Mutating a minibinder against the invasion protein IalB

The binder covers a mostly β-strand surface of IalB, an invasion protein from Pseudomonadota. This surface has a hydrophobic patch of tryptophan, phenylalanine and isoleucine, a stretch of small and polar side chains, and an exposed strand edge rich in charged residues. All structures and outcomes here come from computation, and none has been tested by experiment.

Target sequence: MPLLAAPALMPLLMLAAQSAEDIVDGGDPPWRGQMQCTVTWNDTGGMDDAWTLAVASDTNNMKLAIAARATSADPKPLAKDETRELTPRKAKLEIAGMGGGEVEVTSFAIGEDRMWHDVPLGHVENLDKFPADFALSLTFENTKPMKVEMRDFVGARAYLKRCLDR

Starting binder, 67 residues: MKKRIVPVYVNVDGNDLLIIVDTKEGSLLLVDKDKKIRYYSDAEAAINDLLPPELAERVFDYVDENA

Predicted complex (target, then binder):
Amino acid sequence: MPLLAAPALMPLLMLAAQSAEDIVDGGDPPWRGQMQCTVTWNDTGGMDDAWTLAVASDTNNMKLAIAARATSADPKPLAKDETRELTPRKAKLEIAGMGGGEVEVTSFAIGEDRMWHDVPLGHVENLDKFPADFALSLTFENTKPMKVEMRDFVGARAYLKRCLDR
Amino acid sequence: MKKRIVPVYVNVDGNDLLIIVDTKEGSLLLVDKDKKIRYYSDAEAAINDLLPPELAERVFDYVDENA
């Protein structure tokens, strides 16, 4: 993802202290920035439910990575030492205030009972087109919708844009 | 915040990699682009093998701070 030359020189990567602007936004934002130019939100009650906005360095396309509880419809965990080539699954993506559409989502199991879902969100140029706060809903075939809140997105995208311009 | 699952985005030799550490199992998933994924049962050994030493040390520190 991010191509920052020296994330190893910044021991405080997850503490959101990399940018003075991110720290001074009035306290504890609902997201956490990283030197790799990612922004992560966590569910308020869960330590393992998280969603991360990241930018692919070669294409400048954004992905929202959602770590959430697995369901019986999800792909099975990898076996030890397995290498697996993943086939994207179709899902409906709905963004409040912007409509929706069909996307191809790459999913794989993590841990004992969780899934990682990579959801394409388009080119980084579109960061300013998203609302200041919004909900995103992802629905796979024959499953209940999965909803995540992009809280304080205006702050999160400002951090991400500053990080990318370094 | 403390997590069992710690994702780490790194770049090694111009390649974007995602390392997902399961701190309870001590295992690691390496995501080498959106299409290929590998499971390692020993995260510590994998990190030391996959990353240059200085980056590996920072990844260990990052995981410790977040687990």

The binder's fourth strand pairs with the target's strand edge between D81 and L86, while side chains from its sheet cover target F108, I110 and W116. Each trial is compared with the parent sequence, the best design up to that point. Mutations always refer to the binder.

Trial 1 is K36L, in the fourth strand, where the lysine only grazes target R84 and E85. The mutation is predicted to be neutral, and the parent sequence stays. The leucine rests against E85 and the pose shifts, so a positive charge seems unnecessary here despite the acidic neighbour.

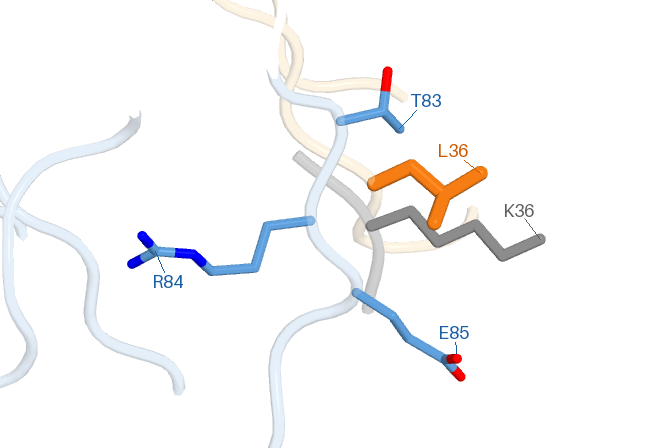
K36L beside target T83, R84 and E85, with the old side chain gray, the new one orange and target residues blue, as in all close-ups. Only one of the repeated predictions is pictured each time, with dashes for its possible hydrogen bonds; a bond that most other predictions lack is treated as absent in the text.

Trial 2 makes P7L in the first strand, replacing a proline that lies against target W116. Predicted affinity falls sharply, and the mutation is dropped. The binder can no longer be placed reliably. Proline rings stack well on tryptophan and restrain the backbone, and leucine may lose either benefit.

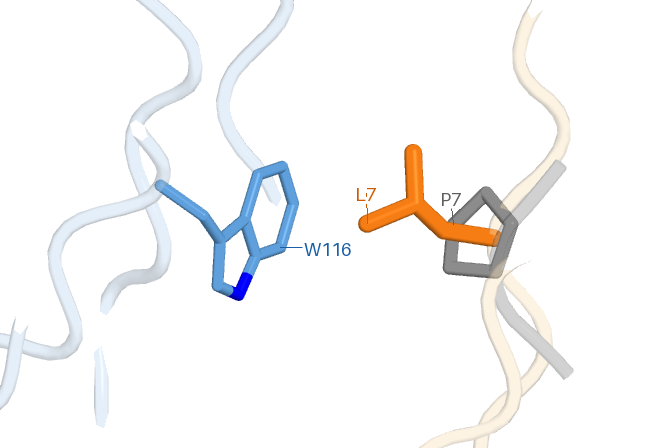
P7L next to target W116.

Trial 3 combines D16T and L17F in the second strand. D16 hydrogen-bonds to target S57, including its backbone, while L17 has no consistent target contact. The pair is predicted to be strongly deleterious and is discarded. No dependable complex emerges. Threonine may fail to reproduce the aspartate's bonds, or phenylalanine may disturb the binder's fold; the trial cannot separate the two.

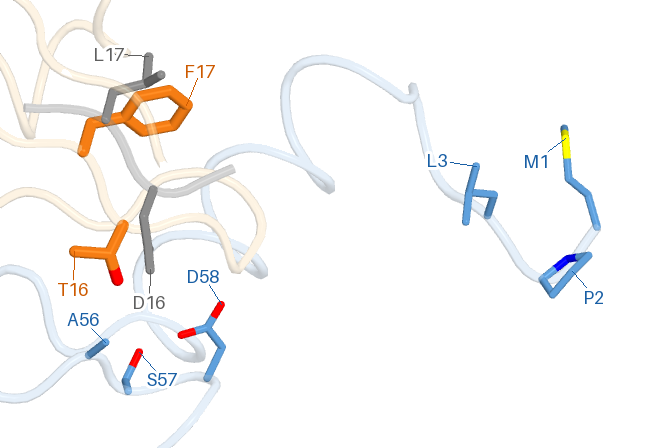
D16T and L17F, with target A56, S57 and D58 and the target's first three residues.

Trial 4 tests V10A, at a first-strand valine that just brushes target Q36. Predicted affinity holds level, so the parent sequence is unchanged. Alanine makes no lasting target contact, which suggests that the valine adds little to the interface.

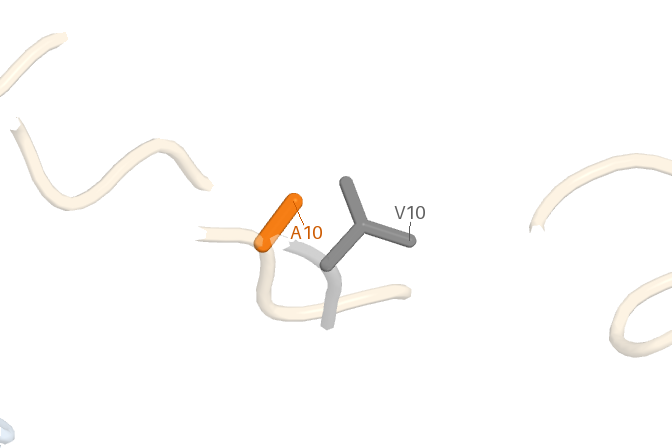
V10A, with no target residue near enough to draw.

In trial 5, I20N replaces a second-strand isoleucine that touches target F108, I110 and W116. The mutation is predicted to be neutral and is not kept. Asparagine retains only W116, while binder D16 gains contact with target Q36. Such tolerance is surprising on a hydrophobic patch, and the contacts do not fully explain it.

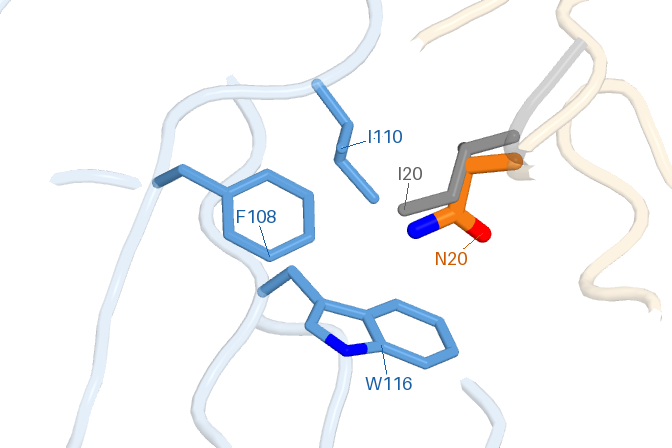
I20N among target F108, I110 and W116.

Trial 6 pairs G14A with L29Q. G14 is in a loop with no regular target contact, and L29, in the third strand, sits against target F108 and I110. The variant is inferior by the score and is set aside. A14 skims target D58, and Q29 trades the hydrophobic contacts for a hydrogen bond to the backbone of target A109. That may be a poor exchange, although losing the flexible glycine could also contribute.

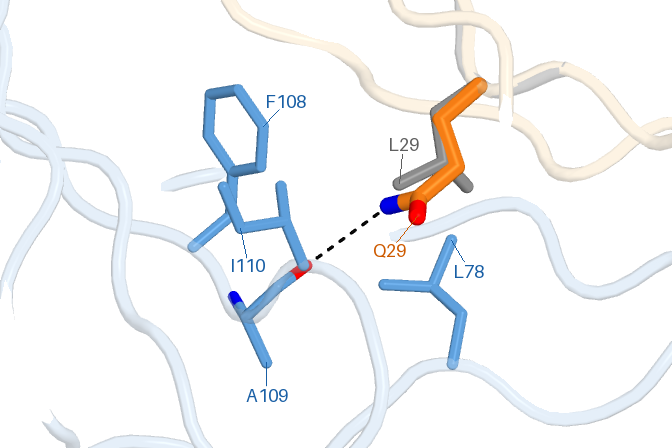
L29Q near target L78, F108, A109 and I110, with the old binder superposed on the new pose.

Trial 7 introduces S41W in a loop, where the serine touches target K80. Predicted affinity is essentially unchanged, and serine stays. The pose shifts, but tryptophan still meets only K80, so its large ring apparently finds no further surface to use.

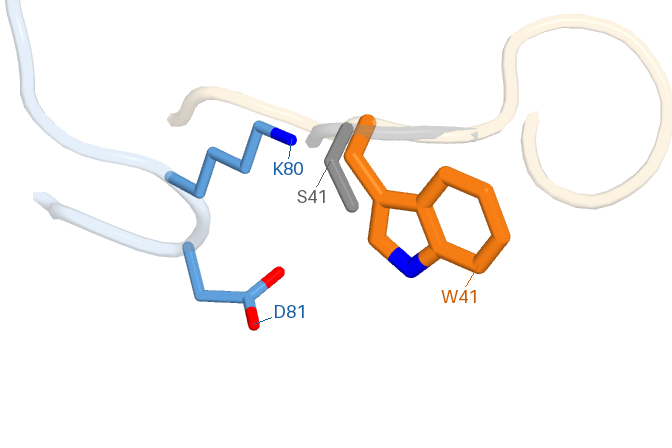
S41W beside target K80 and D81.

Trial 8 joins D34W and I37F. Loop residue D34 makes no persistent target contact. I37, in the fourth strand, nestles among target L78, R84, L86 and F108 and pairs with the R84 backbone. Together the mutations are predicted to impair binding severely, and both are dropped. The modelled placement becomes unreliable. Phenylalanine may be too large for the space and pry the paired strands apart, but replacing an aspartate that could stabilise the loop is another possible cause.

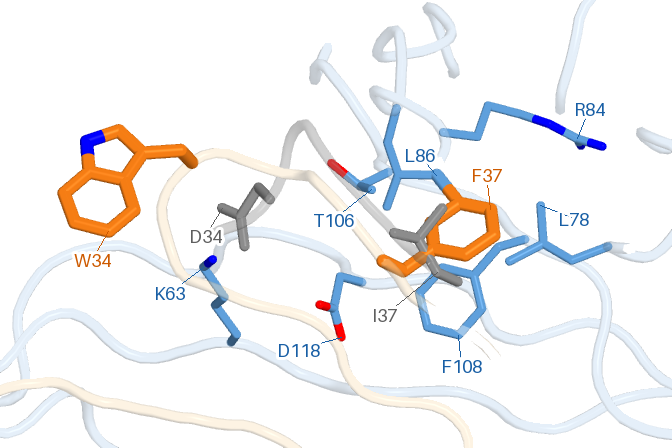
I37F and D34W, with target residues including L78, R84, L86 and F108.

Trial 9 makes I5Y in the first strand, where isoleucine contacts target I110. The mutation is predicted to be beneficial and enters the parent sequence. Tyrosine keeps I110 and extends to target G111, the pose shifts, and binder K3 gains a salt bridge with target D43. Glycine leaves the backbone exposed, which probably offers a good resting place for a flat ring.

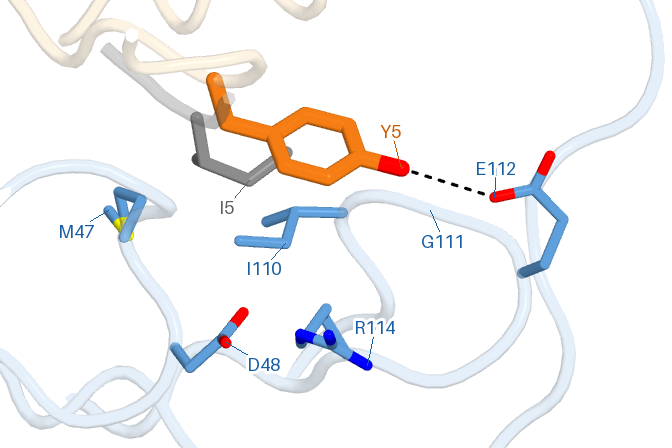
I5Y with target M47, D48, I110, G111, E112 and R114.

Trial 10 combines Y9R and V10A in the first strand. Y9 spreads over target Q36, T38, T52, A54 and W116, and V10 grazes Q36. Predicted affinity falls, and neither is kept. R9 touches Q36, pairs with its backbone and forms a salt bridge with target D118, but gives up the tyrosine's other contacts. A10 brushes target M35 and Q36, the pose shifts, and the K3 salt bridge disappears. Since V10A was neutral on the earlier parent, losing the broad aromatic ring is the likelier cause.

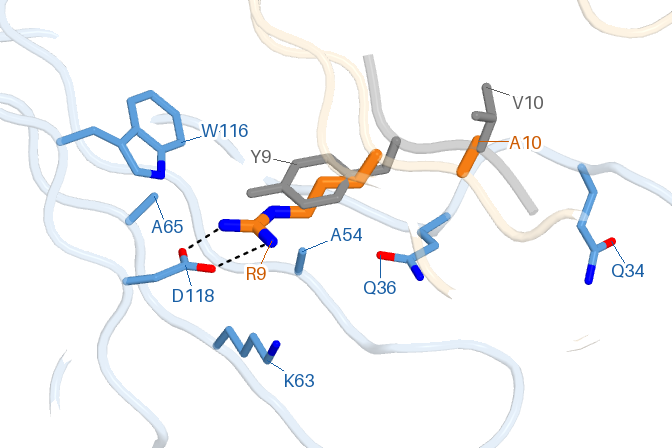
Y9R and V10A, with target residues including Q36, A54, W116 and D118.

Trial 11 tests L30Y, at a third-strand leucine with no sustained target contact. It is predicted to be deleterious, so leucine remains. Tyrosine does not engage the target either, yet hydrogen bonds from binder N11 to target S57 and from binder Y62 to target Q34 vanish, and Y62 now touches target M35. The effect looks indirect, perhaps through altered packing within the binder.

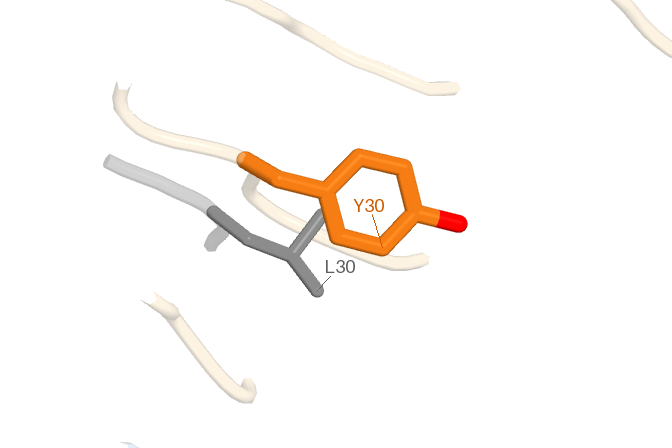
L30Y, with no target residue within drawing range.

Trial 12 is K36R, replacing a lysine that now lightly touches target R84. The mutation is predicted to be neutral and is not adopted. Arginine lies against target E85, as leucine did. This fits a position where side-chain identity matters little.

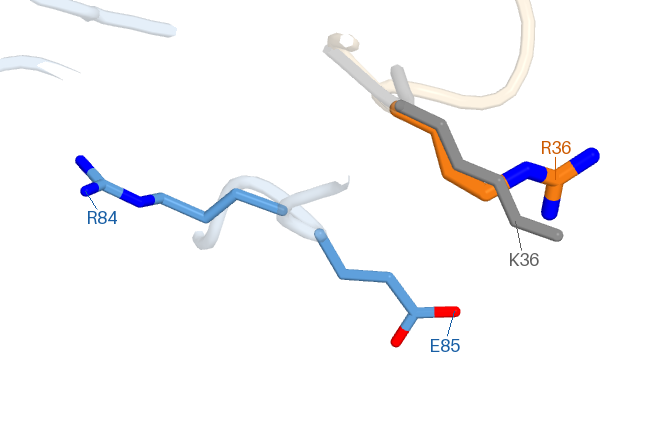
K36R beside target R84 and E85.

In trial 13, L29F alters the leucine that contacts target F108 and I110. The mutation is predicted to impair binding and is discarded. Phenylalanine touches I110 and G111 but leaves F108. Glutamine also lost F108, so hydrophobicity alone seems insufficient here, and leucine's shape probably fits the patch better.

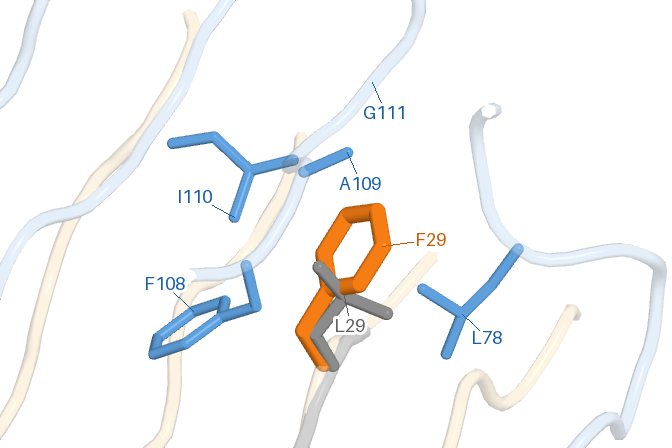
L29F near target L78, F108, A109, I110 and G111.

Trial 14 makes R38K and Y39R in the fourth strand. R38 skims target L78, E82 and T83, while Y39 touches target L78 and K80 and pairs with the E82 backbone. Predicted affinity rises, and both mutations join the parent sequence. K38 remains a glancing contact, now also with target D81. R39 keeps L78, leaves K80 and pairs with the backbones of both D81 and E82, and binder R4 gains a hydrogen bond to target D48 through the backbone. Fuller strand pairing and extra positive charge near an acidic edge may help, though neither mutation can be credited alone.

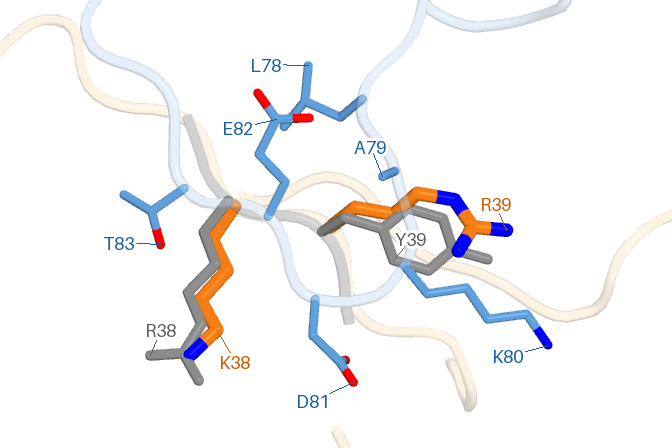
R38K and Y39R along target residues L78 to T83.

Trial 15 combines L18W and I20W in the second strand. L18 touches target W116, and I20 touches F108, I110 and W116. The pair is predicted to be highly deleterious and is dropped. W20 keeps the isoleucine's partners, but W18 leaves W116 for target K63, and binder Y5 loses a contact it had made with target D48. Neighbouring tryptophans may overcrowd the patch, though their separate effects are unknown.

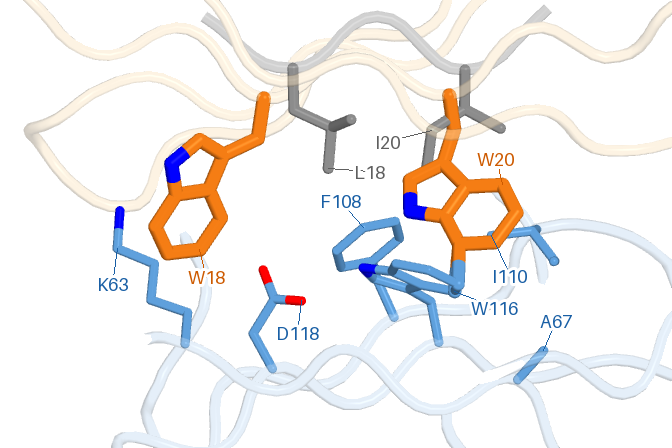
L18W and I20W, with target residues including K63, F108, I110 and W116.

Trial 16 brings L30Y and K36R together. L30 still has no stable target contact, and K36 now rests against target E85. This variant is inferior by the score, leaving the parent sequence in place. Y30 stays off the target and R36 keeps E85, but binder R4 loses its links to target D48 and E112, and Y5 loses D48. The earlier single mutations point to L30Y as the more probable cause.

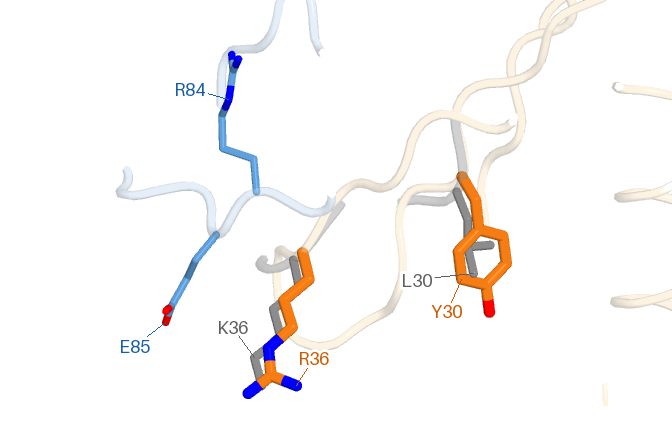
K36R and L30Y, with target R84 and E85.

Trial 17 pairs L30Y with Y62F, in the second helix. Neither original residue holds a consistent target contact in the current parent. Predicted affinity falls steeply, and both are rejected. Y30 remains out of contact, F62 meets target Q34 and M35, and binder V59 also reaches M35, while the salt bridge from binder R4 to target E112 is lost. Y62F may compound a disturbance from L30Y, but it is not tested alone.

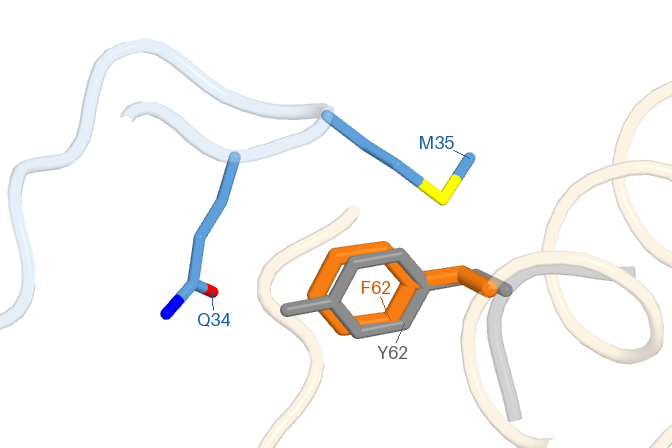
Y62F next to target Q34 and M35.

Trial 18 is Y9E, replacing the tyrosine that covers target Q36, T38, T52 and A54. The mutation is predicted to be deleterious, and tyrosine stays. Glutamate keeps Q36 and forms a salt bridge with target K63, but abandons the rest. Binder R4 and Y5 also lose target D48, and R4 loses E112. As with arginine, a salt bridge appears not to compensate for the ring's coverage.

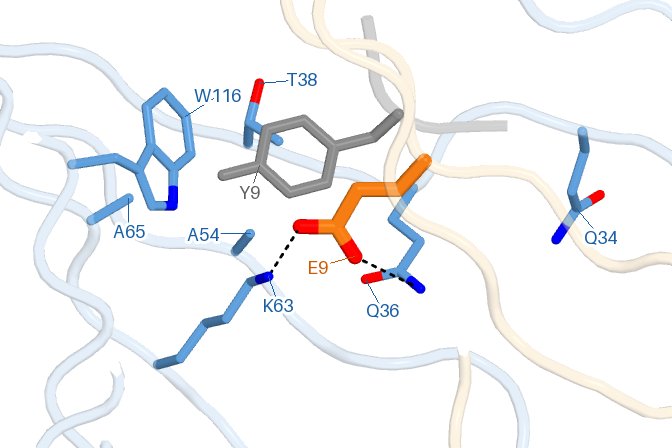
Y9E with target Q34, Q36, T38, A54, K63, A65 and W116.

The best design overall carries I5Y, R38K and Y39R. It is far superior to the start by the score, and its interface is predicted with confidence.

Final binder: MKKRYVPVYVNVDGNDLLIIVDTKEGSLLLVDKDKKIKRYSDAEAAINDLLPPELAERVFDYVDENA

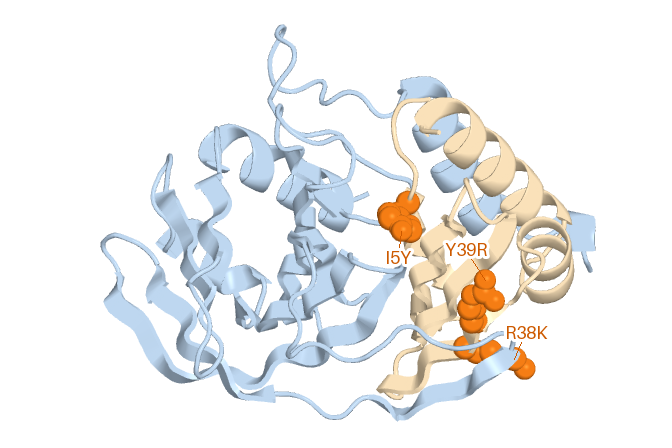
The final complex, with the target pale blue, the binder pale orange and the side chains that differ from the start as orange spheres.

The predictions favor a binder that pairs with the target's strand edge and covers its hydrophobic patch without crowding it. Binder K35, I37 and R39 supply the backbone pairing, with lysine at 38 and arginine at 39 favored as a pair. Binder P7, L18, I20, L29, V31 and I37 cover the patch around target F108, I110 and W116. Proline at 7 and leucine at 29 are preferred to the alternatives tried, and isoleucine at 37 is the prudent choice, although 20 tolerates asparagine.

Tyrosine is favored at binder 5, over target I110 and G111, and at binder 9, over target Q36, T38, T52 and A54. Binder D16 and R4 add polar links to target S57 and E112, though neither is tested alone. Positions 10, 36 and 41 accept the changes tried without predicted gain. The predictions argue against charged residues at 9, added aromatic bulk at 29 or at 18 and 20 together, and tyrosine at 30, which appears costly even without touching the target.